The target was N-(5'-phosphoribosyl)anthranilate isomerase from Chloroflexota.

Target sequence: MIIVKICGLRDTEHALIAAESGADLLGFNFVEGVRRQLTEAAAFDVISAYRDRHGVGGPGLVGLFANQPLEFVNRVVRQCGMDYAQLCGDEPLEYWGDVDATVIRQIRVRDDIERQEALAKVLTAVGEAVSGGHIVLLDKHQAGALGGTGKSFDWTIAEQVARDYDILLAGGLDPENVSDAISIARPWGVDVSSGVETDGAKDASKIRAFVEAAKTADLG

Starting minibinder: MTYTEQLEAIFEAFEAGGMSDELDALFRALNEAVDGEDLPDEFFARYDALEDIVLAYRRAKARQ

The two are predicted to dock like this:
Amino acid sequence: MIIVKICGLRDTEHALIAAESGADLLGFNFVEGVRRQLTEAAAFDVISAYRDRHGVGGPGLVGLFANQPLEFVNRVVRQCGMDYAQLCGDEPLEYWGDVDATVIRQIRVRDDIERQEALAKVLTAVGEAVSGGHIVLLDKHQAGALGGTGKSFDWTIAEQVARDYDILLAGGLDPENVSDAISIARPWGVDVSSGVETDGAKDASKIRAFVEAAKTADLG
Amino acid sequence: MTYTEQLEAIFEAFEAGGMSDELDALFRALNEAVDGEDLPDEFFARYDALEDIVLAYRRAKARQ
């Protein structure tokens, strides 16, 4: 069964909606200076209220970090009871092993170099993460205003990686395109953030639609 | 300036000269200002594109 991650959650109600819809992973963003950022205190309050209402079991909780002190990451993991830490920065290999949660390593697929070179670099990075026992998330690379030529992530690269490795596929997914992404890439799971938002806020109907589309596509 | 005007001013400066600590500081101020605002999807689509550029810049700085 395909894994579904709903990312960038900022409040208890949308966390509950995602869980009730059948999401497997709930993402909470601690990366400094991003619009979805939660403070440690705010996240604790949101997650505590979520647990009080949802109860035991259900989706895994994921904290997102980038290039932050290990002490900070492990404090958030402990205080909020995170099951996973998604590392979005350039954290070195020894750092990954010292995180007190299962690591999800975000790996960006370059679109500003030759395709076979991009694939080779991705396979090397994925192999390194998997050999350390870590989960992989593939995302698009933002190369600048003119980089990427306006095209999103090439899902056929994800398909080639997914032949050998379990991956979470991210980058521009939404309820309308997730079925096609699954059909092409055949990933272990999918991840969404902005694709389930309306006017910058999480949208309950889009969350439900995304989870339904992803789970239905896996059956087909 | 409206939030859209602030956002586009940062994009214009980025296109002219690339990212800088000054543009990063302007983006941080914009990020704080728009928190909780009910702005349209097209604003946030453009905002998120700039956020990705800023995050790539911050990552490149961290490697140095």

The structures and binding outcomes described here were all computed, with no experimental measurement behind them.

The first candidate carried F14→Y in helix 1 of the binder, where phenylalanine lay against the target's G144. The swap left predicted affinity about as it was, and the starting design remained the reference. The tyrosine rested on target A145 and hydrogen-bonded to its backbone, apparently trading one loop contact for another of similar worth.

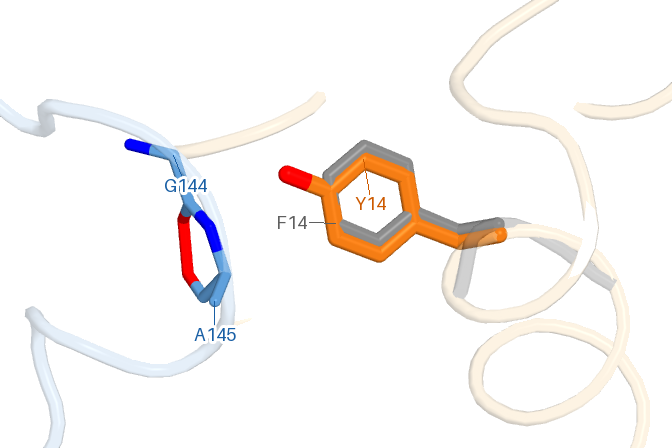
F14→Y beside target G144 and A145, with the old side chain in gray, the new one in orange and target residues in blue. Here and below, any dashes link polar atoms that lie close in one sampled model; the text goes by what most predictions agree on, which may be fewer bonds.

P40→S replaced a binder loop proline that only grazed target D199. Under this swap, modelled binding was essentially unaffected, and the reference stood. Serine stayed just as marginal to D199, suggesting that the interface depended little on the proline's rigidity.

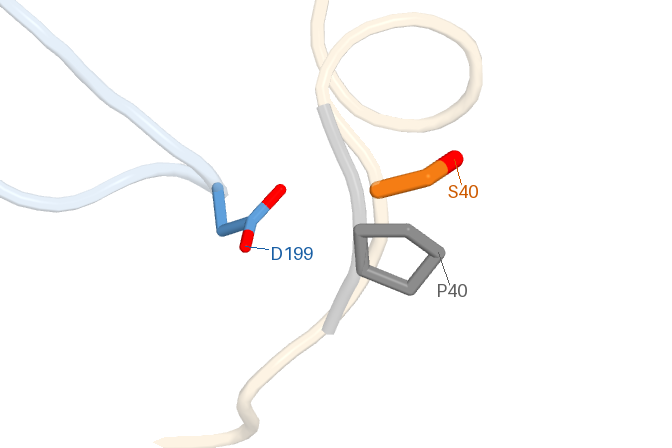
P40→S near target D199.

D35→K/E51→F altered two acidic binder residues. D35, in a loop, had formed a salt bridge with target R10, while E51, in helix 3, had leaned on target V34 and hydrogen-bonded to the backbone of R35. Modeling suggested that the binder lost much of its affinity, and the pair was discarded. No reliable bound arrangement emerged. Lysine would be expected to repel R10, and phenylalanine cannot accept the backbone hydrogen bond, but neither swap was tested alone.

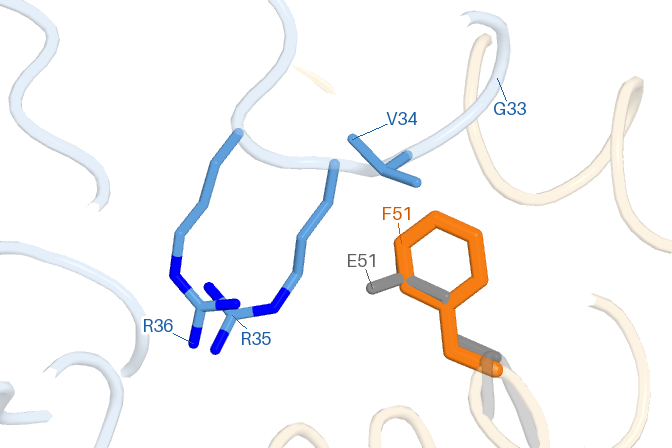
E51→F laid onto the reference pose, with target G33, V34, R35 and R36.

D52→E lengthened a helix 3 side chain that touched target Q142. Predicted affinity hardly moved, so the aspartate stayed. Glutamate met the same glutamine, and its extra reach seemed to offer nothing further.

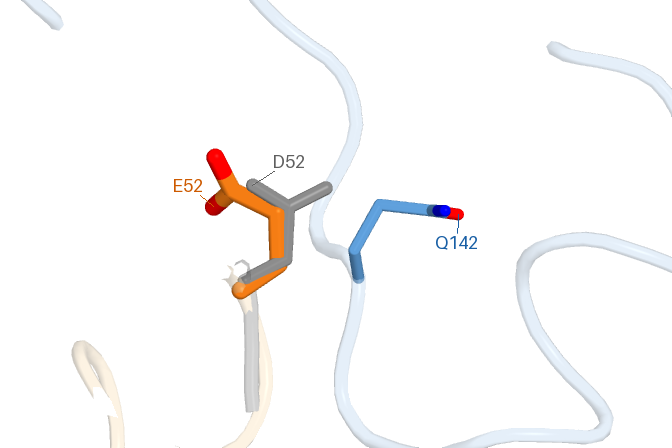
D52→E beside target Q142.

P40→Y put an aromatic ring in place of the loop proline at the fringe of target D199. Computed binding was much the same, and the swap was not kept. Tyrosine also merely brushed D199. With both a small and a large replacement tolerated, this position probably contributed little to recognition.

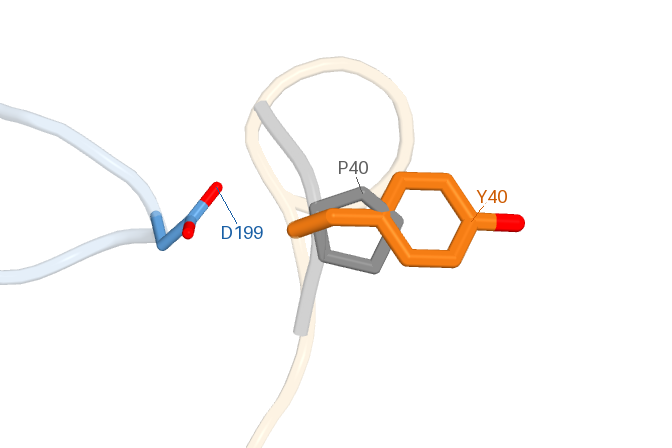
P40→Y near target D199.

F14→T/L39→R changed the helix 1 ring that rested on target G144 and a loop leucine that skimmed target D199 and G200. Modeling indicated a large loss of affinity, and the reference was retained. The candidate could not be placed confidently on the target. Losing these hydrophobic side chains may have disturbed the binder's own packing as well as its interface, though their shares could not be separated.

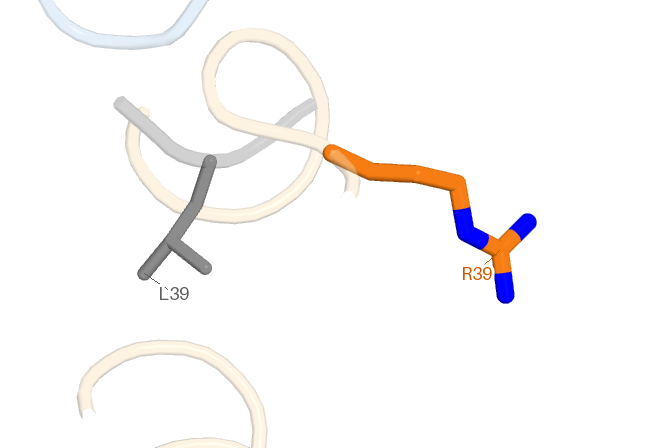
L39→R laid onto the reference pose, with no target residue near enough to be drawn.

F44→R replaced a helix 3 ring that lay against target R35, D199 and G200. The swap sharply weakened predicted affinity and was rejected. There was no dependable pose from which to read new contacts. The ring had probably provided a broad surface between two target loops, whereas arginine would bring positive charge beside R35, a cost that nearby D199 apparently could not offset.

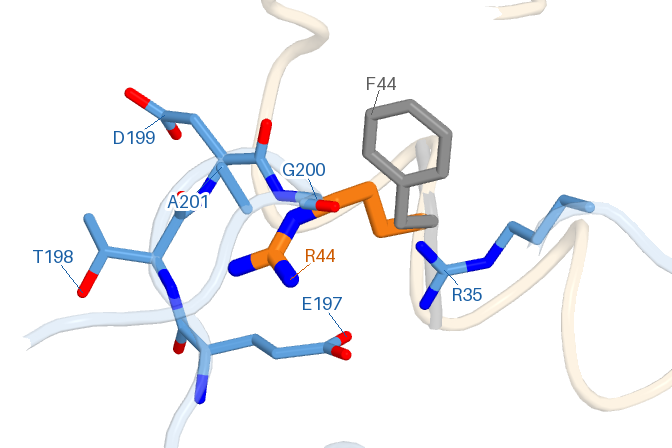
F44→R laid onto the reference pose, among target R35 and E197 through A201.

D48→I removed the helix 3 carboxylate that formed salt bridges with target R35 and R36. Under this swap, predicted binding was far worse, and D48 was kept. The model settled on no convincing complex. A branched hydrocarbon would presumably leave the adjacent arginines without their countercharge and might also restrict their access to water.

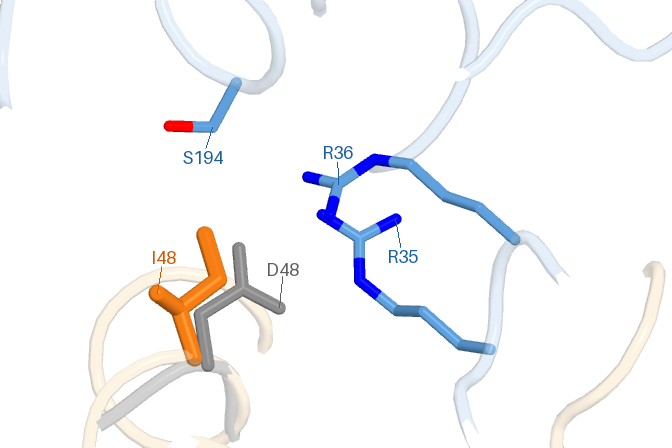
D48→I laid onto the reference pose, with target R35, R36 and S194.

R63→A trimmed an arginine near the end of helix 3 that touched target D90 and formed a salt bridge with it. Modeling suggested that the binder retained its affinity, and the reference did not change. Alanine made no lasting target contact. The bridge thus seemed dispensable, as exposed ion pairs often are when water competes for both partners.

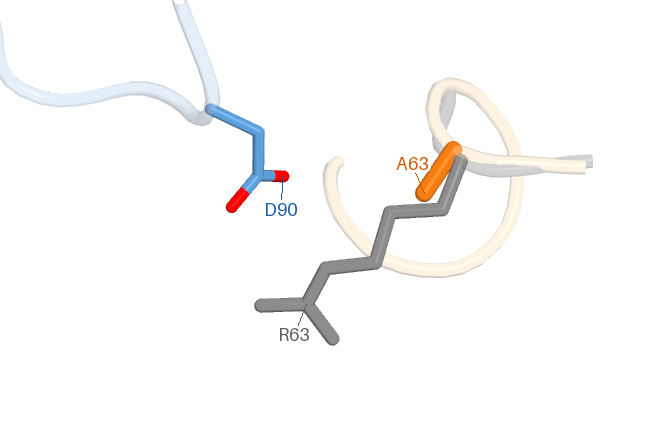
R63→A near target D90.

F11→I exchanged a helix 1 phenylalanine that had no persistent contact with the target. The swap improved predicted affinity, and this candidate became the reference. Isoleucine settled against target L146, as did the binder's F14 and I53. The smaller, branched side chain may have allowed a hydrophobic cluster to close around that leucine.

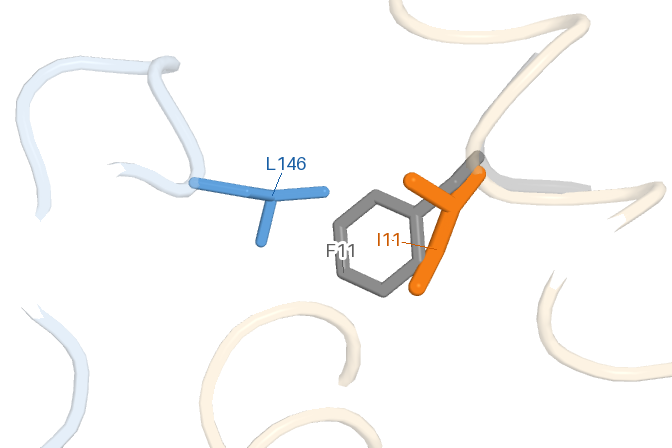
F11→I beside target L146.

Y47→F took the hydroxyl off a helix 3 ring lying against target R35. Modelled binding was better, and the swap joined I11 in the reference. Phenylalanine preserved the contact, and the binder's N31 now also pressed against R35. The ring seemed to be the useful part, while the hydroxyl may have hindered close packing or been costly to strip of water.

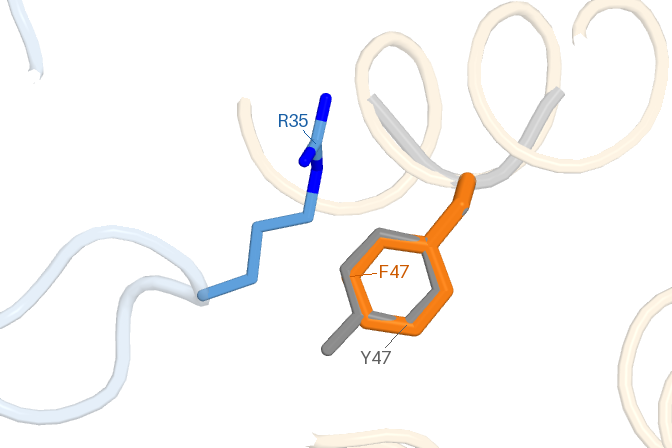
Y47→F beside target R35.

R46→E reversed the charge of a helix 3 residue in glancing contact with target L146. In the model, the binder held roughly the same affinity, so R46 remained. Glutamate found no steady partner on the target, consistent with a position largely outside the interface.

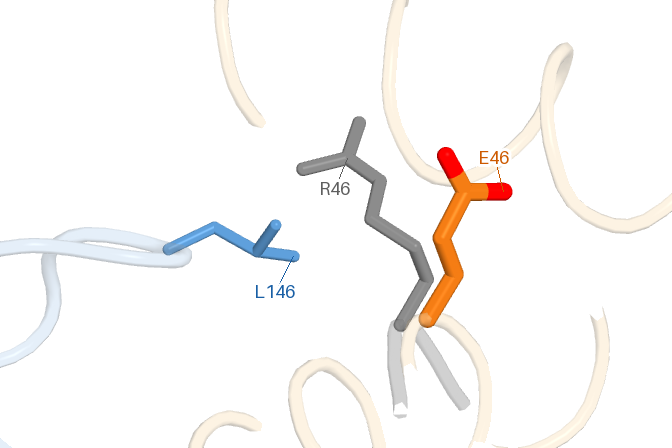
R46→E near target L146.

A56→E added an acid to helix 3, where alanine had made no sustained target contact. Predicted affinity rose, and the swap was carried into the reference. Glutamate only brushed target H141, and the binder's F14 lost its contact with target L146. These contacts did not explain the gain.

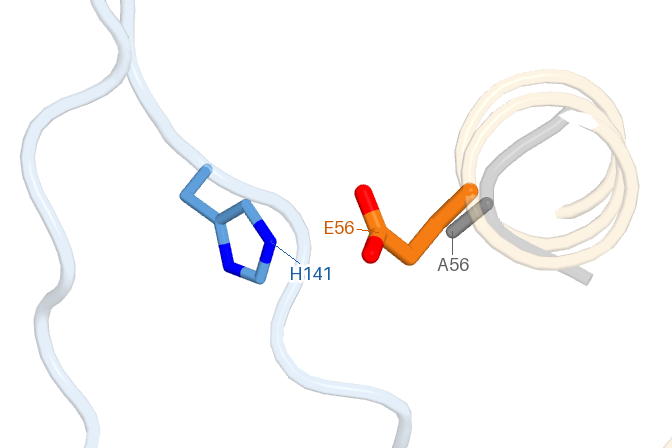
A56→E near target H141.

D38→K/R59→I changed a loop aspartate close to target D199 and a helix 3 arginine lying against target R108. Under the pair, computed binding was better, and the candidate became the reference. K38 touched D199, and I59 rested on target G89 and D90. The binder's L55 shifted from target V34 to V31, while the backbone of binder D41 lost a hydrogen bond to D199. Each swap removed a pairing of like charges, a plausible source of the gain, but neither could be credited separately.

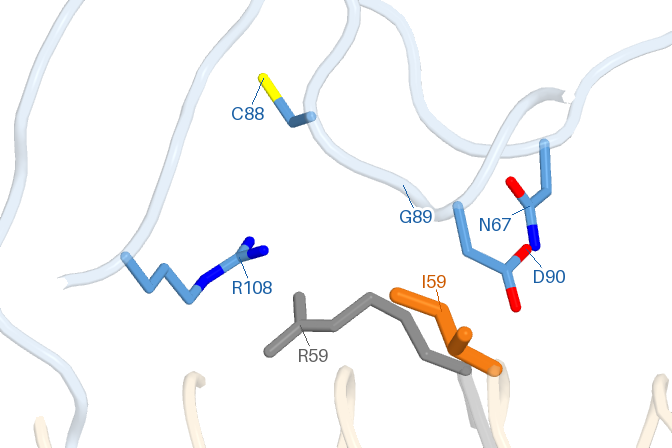
R59→I among target N67, C88, G89, D90 and R108.

D48→T substituted a small, neutral polar residue for the helix 3 aspartate that bridged target R35 and R36 and also sat near the acidic E197. Modeling suggested that the binder lost affinity, and the swap was dropped. Threonine scarcely reached either arginine, and binder N31 no longer pressed against R35, although binder F14 regained target L146. Together with the isoleucine result, this implied that the negative charge was worth more than any repulsion from E197.

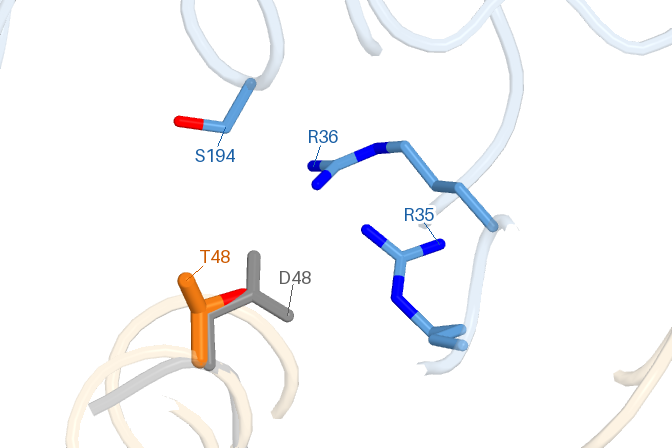
D48→T with target R35, R36 and S194.

N31→E replaced a helix 2 asparagine that hydrogen-bonded to the backbone of target G33 and R35 and lay against the latter. The swap weakened predicted affinity and was not adopted. Glutamate touched target V34 and R35 without making those bonds, and binder R58 lost its hydrogen bond to the backbone of target E32. Binder E56 gained a salt bridge with target R108, and binder F14 a contact with target L146, evidently too little to compensate. The short amide, able both to donate and to accept hydrogen bonds, probably matched this backbone better than a longer carboxylate.

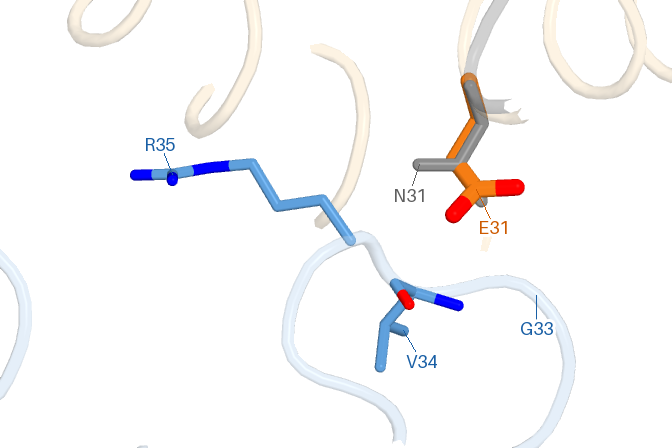
N31→E with target G33, V34 and R35.

The best design overall carried F11→I/D38→K/Y47→F/A56→E/R59→I. It had a confidently modelled interface and was predicted to bind far better than the start.

Final sequence: MTYTEQLEAIIEAFEAGGMSDELDALFRALNEAVDGEKLPDEFFARFDALEDIVLEYRIAKARQ

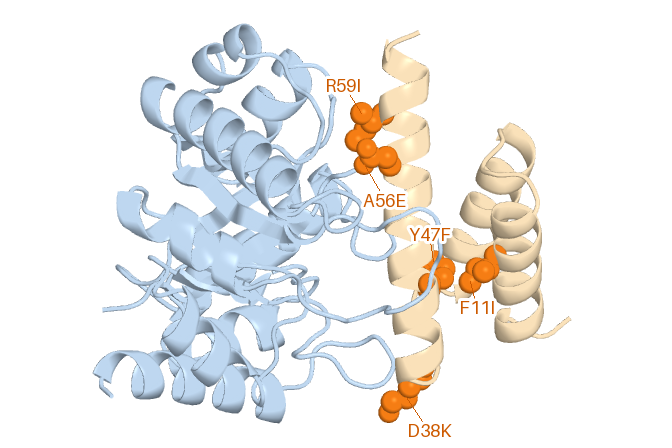
The final complex, with the target in pale blue, the binder in pale orange and the side chains that differ from the start as orange spheres.

The predictions favored a binder organized around the target loop bearing R35 and R36. That meant an aspartate at binder position 48 to pair with the arginines, phenylalanines at 44 and 47 to lie against R35, and an asparagine at 31 to bond to the loop's backbone. Acids at 35 and 51, facing target R10 and the R35 backbone, also seemed worth preserving, though they were tested only together. Beyond this center, the models preferred isoleucine at 11 against target L146, glutamate at 56 for unclear reasons, and, as a pair, lysine at 38 and isoleucine at 59 in place of like charges near target D199 and R108. Binder positions 40, 46, 52 and 63 tolerated the swaps tried, as 14 tolerated tyrosine. The predictions argued against neutralizing position 48, placing arginine at 44 or glutamate at 31, and giving up the hydrophobic side chains at 14 and 39 together.